# Nanobody variants against methylphosphotriester-DNA-protein-cysteine S-methyltransferase

The target is methylphosphotriester-DNA-protein-cysteine S-methyltransferase from Actinomycetes.

Target sequence: MNRDDLVRLRRARDRMDREYAEPLDIDALARTALMSPGHFQRSFRAAYGETPYAYLMTRRIERAKALLRRGDLTVTEVCLAVGCTSLGSFSSRFTELVGETPSAYRARPHESGAAIPACVAKRLTRPSRHRIRTAEPDEAP

Starting nanobody (VHH), numbered sequentially along the chain: QLQLVESGGGLVQAGGSMRLSCAASRNVEKYVVGWHRQAPGKQRELVAKILGSSPQYADSVKGRFTISRDNTKNTVYLQMNSLKVEDTAVYYCAAFDVITEEYYWGQGTQVTVSS

Co-folded model of the target and the binder:
């Protein structure tokens, strides 16, 4: 695999990182990499050690963990938010990769780094721009 | 930039019904869209929210309120039945972008339930 192929694969990977919640489209990713679909899949696995689908699912599960730690989203909402269409498949893959069910992960306490609840609701009479806090019922414009 | 405009509020007698509408300036399928309310002297509280076709309700409104969406009109509705004086509040539409974790809010619409 030459240097140009590695640069092209990185473009496709970077697109997957940005668009992880979109349906997987091997043909589109192969076009981004300037490769045929077959060549893209073999080269991606050779470069990154896993198939494009496995890579995408890992990215989705990583994001799902962060969203679950917010505390203000249900497991179903998180599943849909990361682009999964089946709660059962999402839960199975999450459990496989994380070691516990999404519900169990959501329910247990998590260490610092989660969003801090904020009382921005009292700002209804003033514009609020990007004062967005994760996991808080008290958020307002 | 996403804009939300509420409509449908007003005065209604206890036991009555009312439907609120939240018109979005663009497609909101990827947002958690919902209704919050704030009664005088109380904190704002979530009433109902929906992502895709998955609704969730506050316990105080379950069985009386129904949230729904019409993606062809970029509109989310709150059907409120069996209204109580305690439902009197300013109702706000909110949309949460789960990717960017940004909230967008409407201006609010007054709902007043008289006895």
């Amino acid at each position: 695999m030459n240097r140009d192929d590695l640069v092209r694969l990185r473009r496709a990977r970077d697109r997957m990182d940005r668009e992880y919640a979109e349906p997987l489209d091997i043909d589109a990713l192969a076009r981004t990499a300037l490769m045929s679909p077959g060549h893209f899949q073999r080269s991606f696995r050779a470069a990154y050690g896993e198939t494009p689908y496995a890579y995408l699912m890992t990215r989705r599960i990583e994001r799902a963990k962060a969203l679950l730690r917010r505390g203000d989203l249900t497991v179903t909402e998180v599943c849909l938010a990361v682009g999964c269409t089946s709660l059962g498949s999402f839960s199975s893959r999450f459990t496989e990769l994380v070691g516990e069910t999404p519900s169990a992960y959501r329910a247990r306490p998590h260490e610092s780094g989660a969003a801090i609840p904020a009382c921005v609701a009292k700002r209804l009479t003033r514009p609020s721009r990007h004062r967005i806090r994760t996991a808080e019922p008290d958020e307002a414009p | 930039q996403l804009q939300l405009v509420e409509s449908g509020g007003g005065l209604v007698q206890a036991g009555g019904s009312m439907r609120l509408s939240c018109a979005a300036s663009r497609n909101v399928e990827k947002y958690v869209v919902g209704w919050h309310r704030q009664a005088p002297g109380k904190q704002r509280e979530l009433v109902a929210k929906i992502l895709g076709s998955s609704p969730q309700y506050a316990d105080s409104v379950k069985g009386r309120f129904t949230i729904s969406r019409d993606n062809t009109k970029n509109t989310v509705y709150l059907q409120m039945n069996s209204l109580k004086v305690e439902d009197t509040a300013v109702y706000y539409c909110a949309a949460f972008d789960v990717i960017t974790e940004e909230y967008y809010w409407g201006q609010g619409t007054q709902v007043t339930v008289s006895s």

Every structure and every verdict on binding here is a prediction from a modelled interface, not a measurement.

## Positions across the three CDRs

Step 1 makes the mutation Y103N in the binder's CDR3, and predicted affinity falls relative to the starting design. A large aromatic side chain gives way to a short polar amide. Neither version can be placed reliably on the target, so there are no contacts to explain the difference. The starting design remains the incumbent, the best design so far and the one on which the next mutation is made.

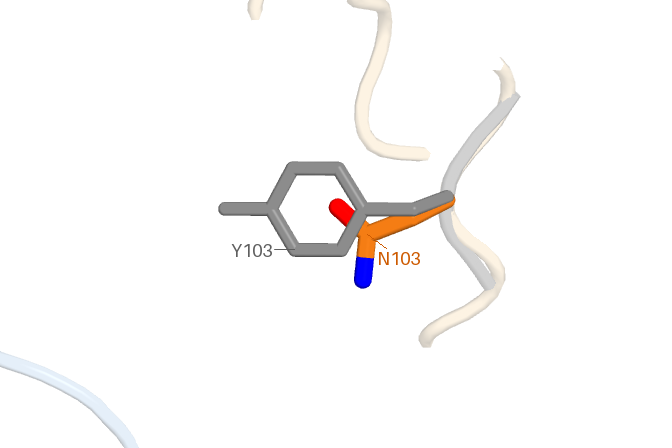
Y103N, with the old binder laid onto the new pose and no target residue near enough to draw; close-ups show the old side chain in gray, the new one in orange and target residues in blue. In every panel, a dashed line is a polar contact in that particular model; the description keeps to bonds found in a majority of the models.

Step 2 tries K30N in CDR1, and predicted affinity decreases. The mutation removes a positive charge and shortens a long, flexible side chain. The charge may be useful, but the binding geometry is uncertain with either residue, so this is only a guess. The binder keeps K30.

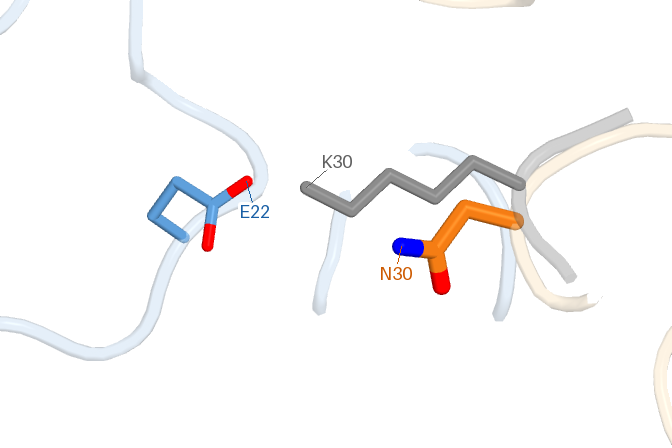
K30N in the binder, shown with target E22.

In step 3, S54D in CDR2 lowers predicted affinity. A small neutral hydroxyl is exchanged for a carboxylate, which is costly to bury without a suitable partner. Once again neither design has a dependable pose, so the loss cannot be traced to any contact. The mutation is dropped.

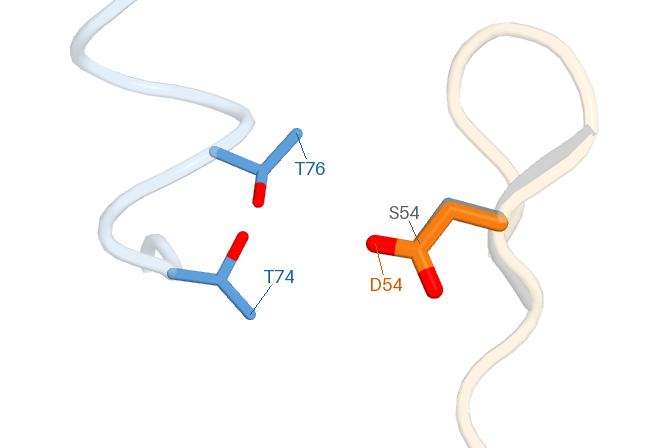
S54D with target T74 and T76, the old binder laid onto the new pose.

Step 4 returns to CDR3 with Y103A, and predicted affinity falls. Alanine removes the ring and its hydroxyl and leaves only a methyl group. Both small replacements tried here rank below tyrosine, though with the binder's placement still unresolved the structural reason is unknown. The starting design is still the incumbent.

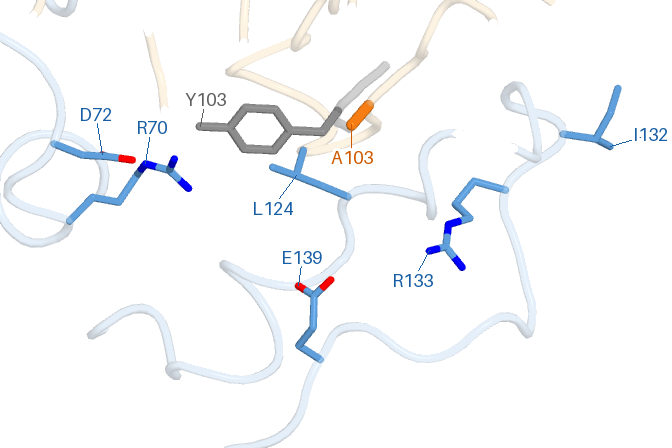
Y103A, shown with target R70, D72, L124, I132, R133 and E139.

Step 5 introduces G52K in CDR2, and predicted affinity rises. The glycine version has no reliable placement, whereas the lysine version takes up a defined pose in which K52 just grazes target L80. So light a contact hardly explains the gain. One possibility is that replacing glycine, the most flexible residue, narrows the range of shapes CDR2 can adopt. G52K is carried forward in the new incumbent.

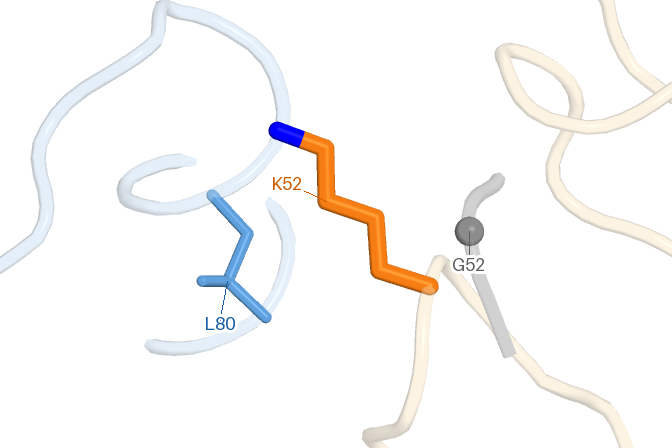
G52K in the binder, shown with target L80.

## CDR3 and the target helix from R63 to R70

With V98P in step 6, predicted affinity increases. Binder V98 makes a backbone hydrogen bond to target R63 and rests against target A81. Proline keeps both interactions and also reaches target L67 as the pose shifts.

L67 and A81 are nonpolar residues on helical stretches of the target, a good match for proline's compact hydrocarbon ring. Proline also restricts the backbone while leaving its carbonyl free to accept a hydrogen bond. The gain plausibly comes from the added packing, a stiffer loop or both. The incumbent now carries G52K and V98P.

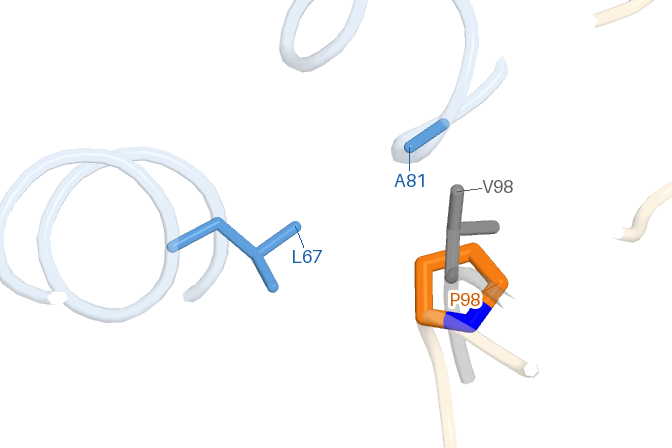
V98P in the binder, shown with target L67 and A81.

Step 7 tests Y103R, and predicted affinity falls sharply. In the incumbent, binder Y103 lies against target A135, near the end of the target chain. With arginine, the complex no longer has a trustworthy pose. This part of the target is rich in arginines, including R63, R70 and R133, so another positive charge in CDR3 may be repelled, although no modelled contact confirms it. The incumbent is unchanged.

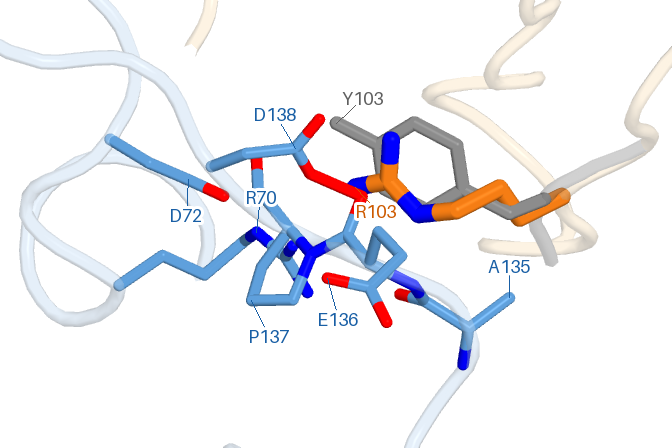
Y103R laid onto the earlier design's pose, with target R70, D72, A135, E136, P137 and D138.

Step 8, F96R, brings a large decrease in predicted affinity. Binder F96 packs against target R70, a natural pairing because an aromatic ring can lie along either the hydrocarbon stem or the flat charged head of arginine. The R96 variant cannot be placed with confidence. The likely problem is twofold: the ring is gone, and a positive charge now sits where it would face R70. F96 stays.

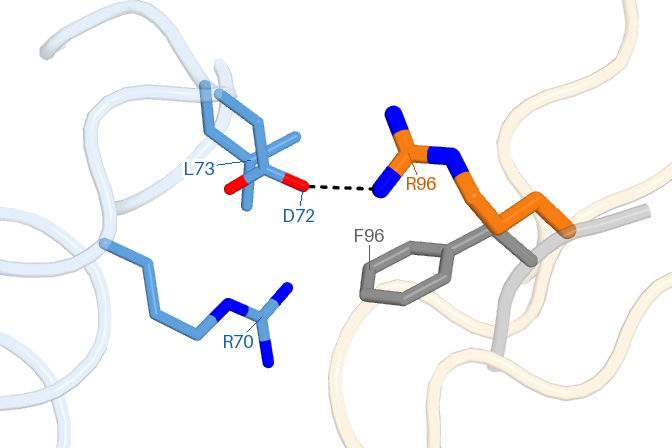
F96R in the binder, shown with target R70, D72 and L73.

In step 9 the mutation is E101Y, and predicted affinity falls steeply. Binder E101 lies against target R63 and forms salt bridges with both R63 and R70, joining the loop to two positive charges on the helix. Tyrosine is neutral and much bulkier, and the variant has no well-defined binding mode. Losing the charge pairing probably accounts for part of the drop, and the ring may also be hard to fit between the arginines. E101 is retained.

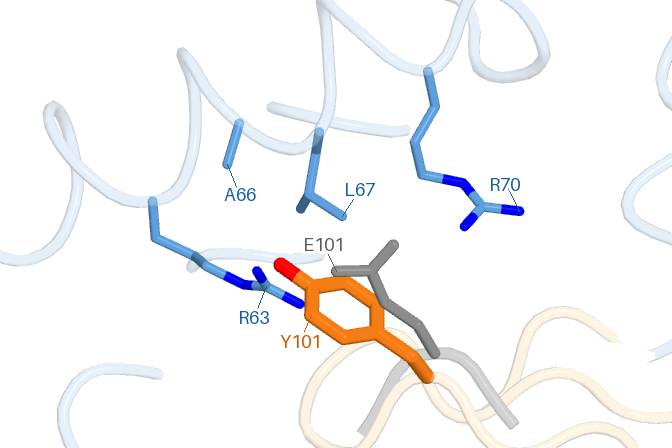
E101Y laid onto the earlier design's pose, with target R63, A66, L67 and R70.

Step 10 makes I99S, and predicted affinity decreases by a wide margin. Binder I99 sits against Y20, in a target loop, and makes a backbone hydrogen bond to target R63. S99 holds no lasting contact with the target, and the binder adopts a different pose. Serine has the same backbone groups as isoleucine, so the change points to the side chain: branched, nonpolar bulk against the Y20 ring appears to help seat CDR3. The incumbent keeps I99.

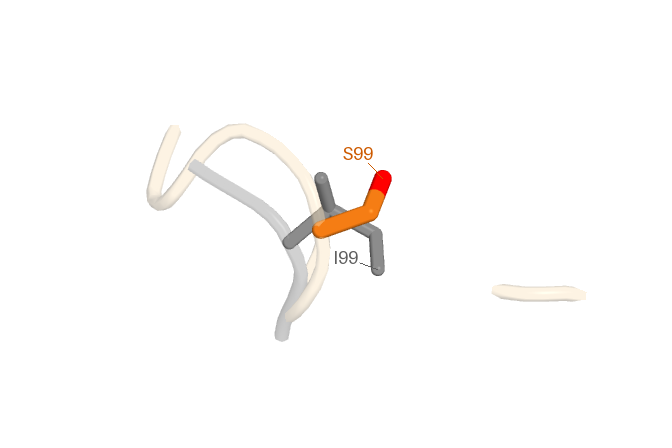
I99S, with the old binder laid onto the new pose and no target residue within drawing range.

Step 11 tries Y103Q, and predicted affinity rises. The tyrosine's contact with target A135 disappears, and glutamine finds no consistent partner of its own. The pose shifts, with effects elsewhere. Binder I99 gains packing against target A21 but gives up its backbone hydrogen bond to R63, and binder K30 loses a salt bridge with target E22.

These exchanges do not clearly explain the gain, which may come from a better overall seating of CDR3. Simply removing the ring is no general recipe, since asparagine, alanine and arginine all lower predicted affinity, although the first two were tried on the starting design. Y103Q joins G52K and V98P in the incumbent.

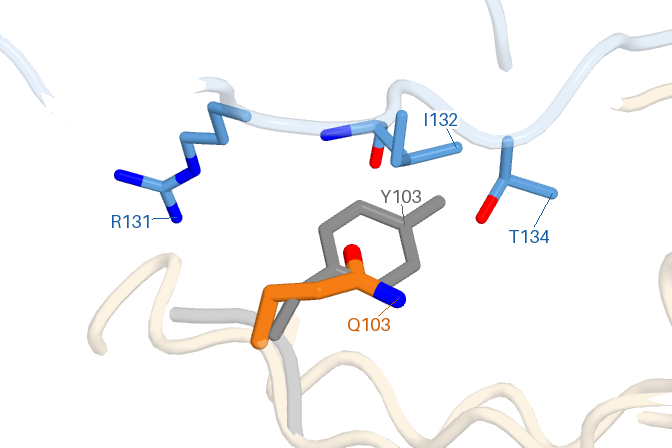
Y103Q with target R131, I132 and T134, the old binder laid onto the new pose.

## CDR2 and the target helix from T76 to A81

Step 12 places S54L in CDR2, and predicted affinity increases. Binder S54 only brushes target L80, while leucine packs against T76, E77 and L80. The pose shifts, and in CDR3, F96 picks up a contact with target L67.

The target residues under L54 span about one helical turn. Together they offer a leucine side chain, a threonine methyl group and the hydrocarbon stem of a glutamate, a surface that leucine can probably cover better than serine. This reading also fits the loss with S54D on the starting design, since aspartate adds little nonpolar surface and would bring a negative charge near target E77. S54L is carried forward.

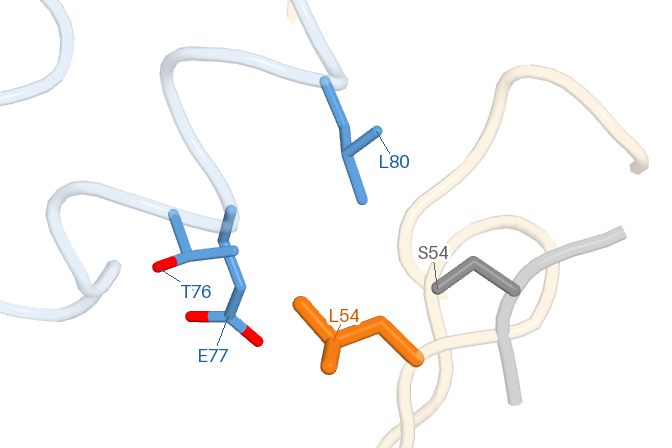
S54L in the binder, shown with target T76, E77 and L80.

## The acidic pair in CDR3

Step 13 tests E101G, and predicted affinity falls. The salt bridges to target R63 and R70 vanish with the side chain, leaving glycine in only marginal contact with R63, and the pose shifts. Both replacements of binder E101 remove its charge and both rank lower, which supports a role for the salt bridges. The loss is milder than with tyrosine, perhaps because glycine adds no bulk, though the two were made on different incumbents. The glutamate stays.

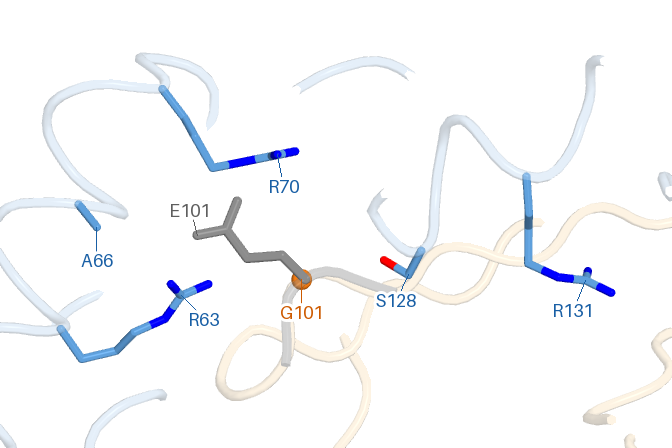
E101G, shown with target R63, A66, R70, S128 and R131.

Step 14 moves one position along to E102D, and predicted affinity is essentially unchanged. Binder E102 makes only glancing contact with target R133. Aspartate, with the same charge but one methylene fewer, has no persistent contact, and the pose shifts. The extra reach of glutamate seems to contribute little here, though this mutation does not test whether the charge matters. With no gain, the incumbent keeps E102.

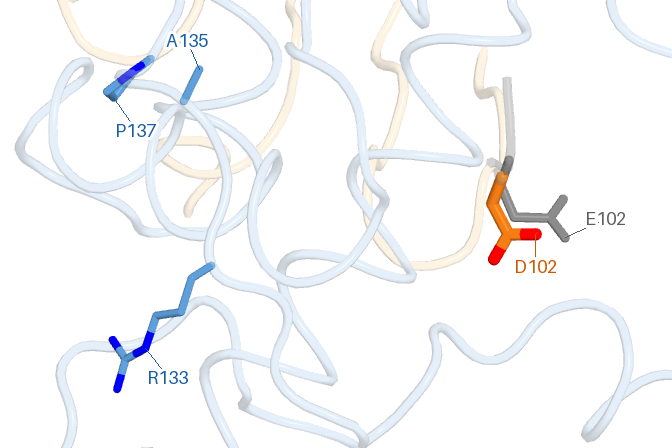
E102D in the binder, shown with target R133, A135 and P137.

## Side chains facing target L67, R70 and L73

Step 15 introduces V32W in CDR1, and predicted affinity decreases sharply. Binder V32 is just within reach of target L73, and with tryptophan no reliable pose remains. A light contact with a nonpolar residue does not necessarily mean there is space to fill. The large, rigid indole may crowd the target or disturb the binder's neighbouring loops. The mutation is not kept.

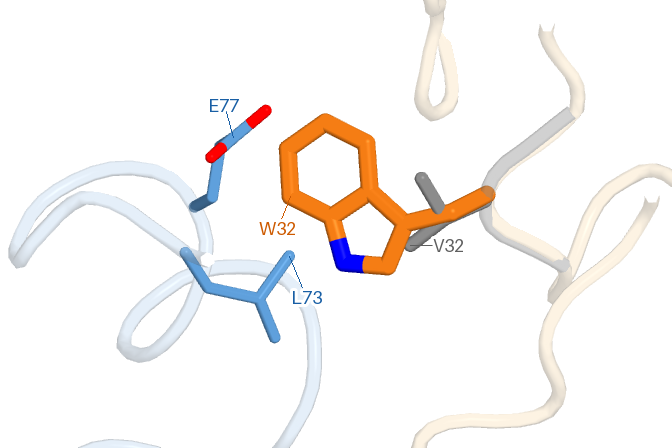
V32W laid onto the earlier design's pose, with target L73 and E77.

With F96T in step 16, predicted affinity falls. In the incumbent, binder F96 packs against both L67 and R70 of the target. The much shorter threonine maintains neither contact, and the binder settles in a different pose. Since threonine is uncharged, this suggests that the ring's packing has value in itself, and that the larger loss with F96R may include an added penalty for charge. F96 is retained.

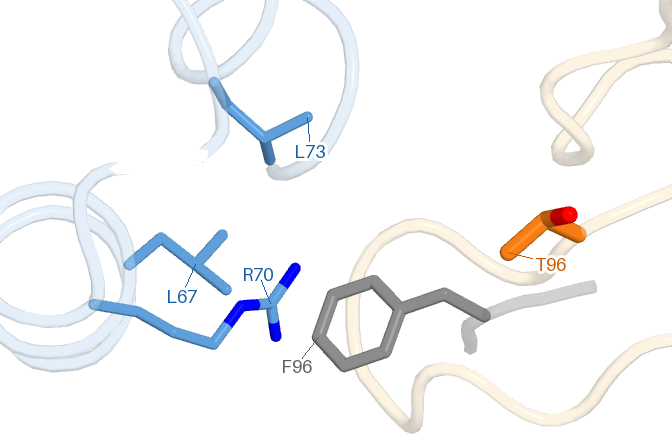
F96T in the binder, shown with target L67, R70 and L73.

## The whole interface

The best design overall is the incumbent from step 12, carrying G52K, S54L, V98P and Y103Q. Its predicted affinity is far higher than that of the starting design, and its interface is modelled with confidence.

Final nanobody sequence: QLQLVESGGGLVQAGGSMRLSCAASRNVEKYVVGWHRQAPGKQRELVAKILKSLPQYADSVKGRFTISRDNTKNTVYLQMNSLKVEDTAVYYCAAFDPITEEQYWGQGTQVTVSS

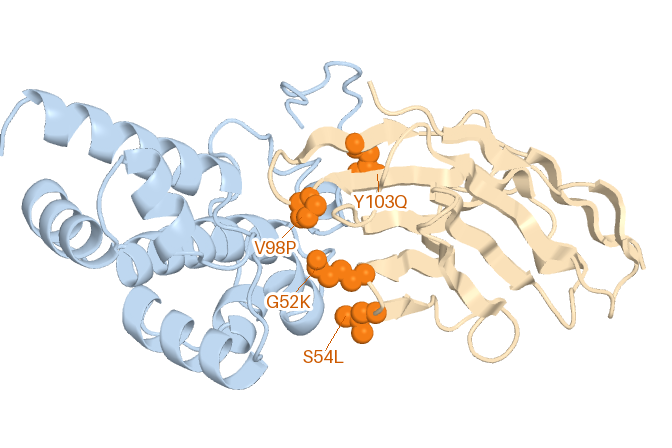
The whole final complex, with the target in pale blue, the binder in pale orange and the side chains changed by G52K, S54L, V98P and Y103Q as orange spheres.

In CDR3, the predictions favor nonpolar packing alongside a well-placed negative charge. An aromatic ring at binder position 96 covers target L67 and R70. Proline at 98 fits against target L67 and A81 while its backbone hydrogen-bonds to R63. A branched hydrophobic residue at 99 meets target Y20 and A21, and glutamate at 101 pairs with target R63 and R70.

In CDR2, they favor aliphatic side chains along the target helix from T76 to A81. Binder L54 covers T76, E77 and L80, and binder L51 lies against E77, L80 and A81. Binder K49 adds a salt bridge to target E77 and a hydrogen bond to the backbone of target D72. Positions 49 and 51 were never varied, so their roles rest on the modelled contacts alone. Lysine at 52 and glutamine at 103 are also preferred, apparently for indirect reasons, and position 102 accepts either acidic residue.

The predictions disfavor arginine at binder positions 96 and 103, aspartate at 54 and tryptophan at 32. They also argue against removing the charge at 101, or trading the nonpolar side chains at 96 and 99 for small polar ones.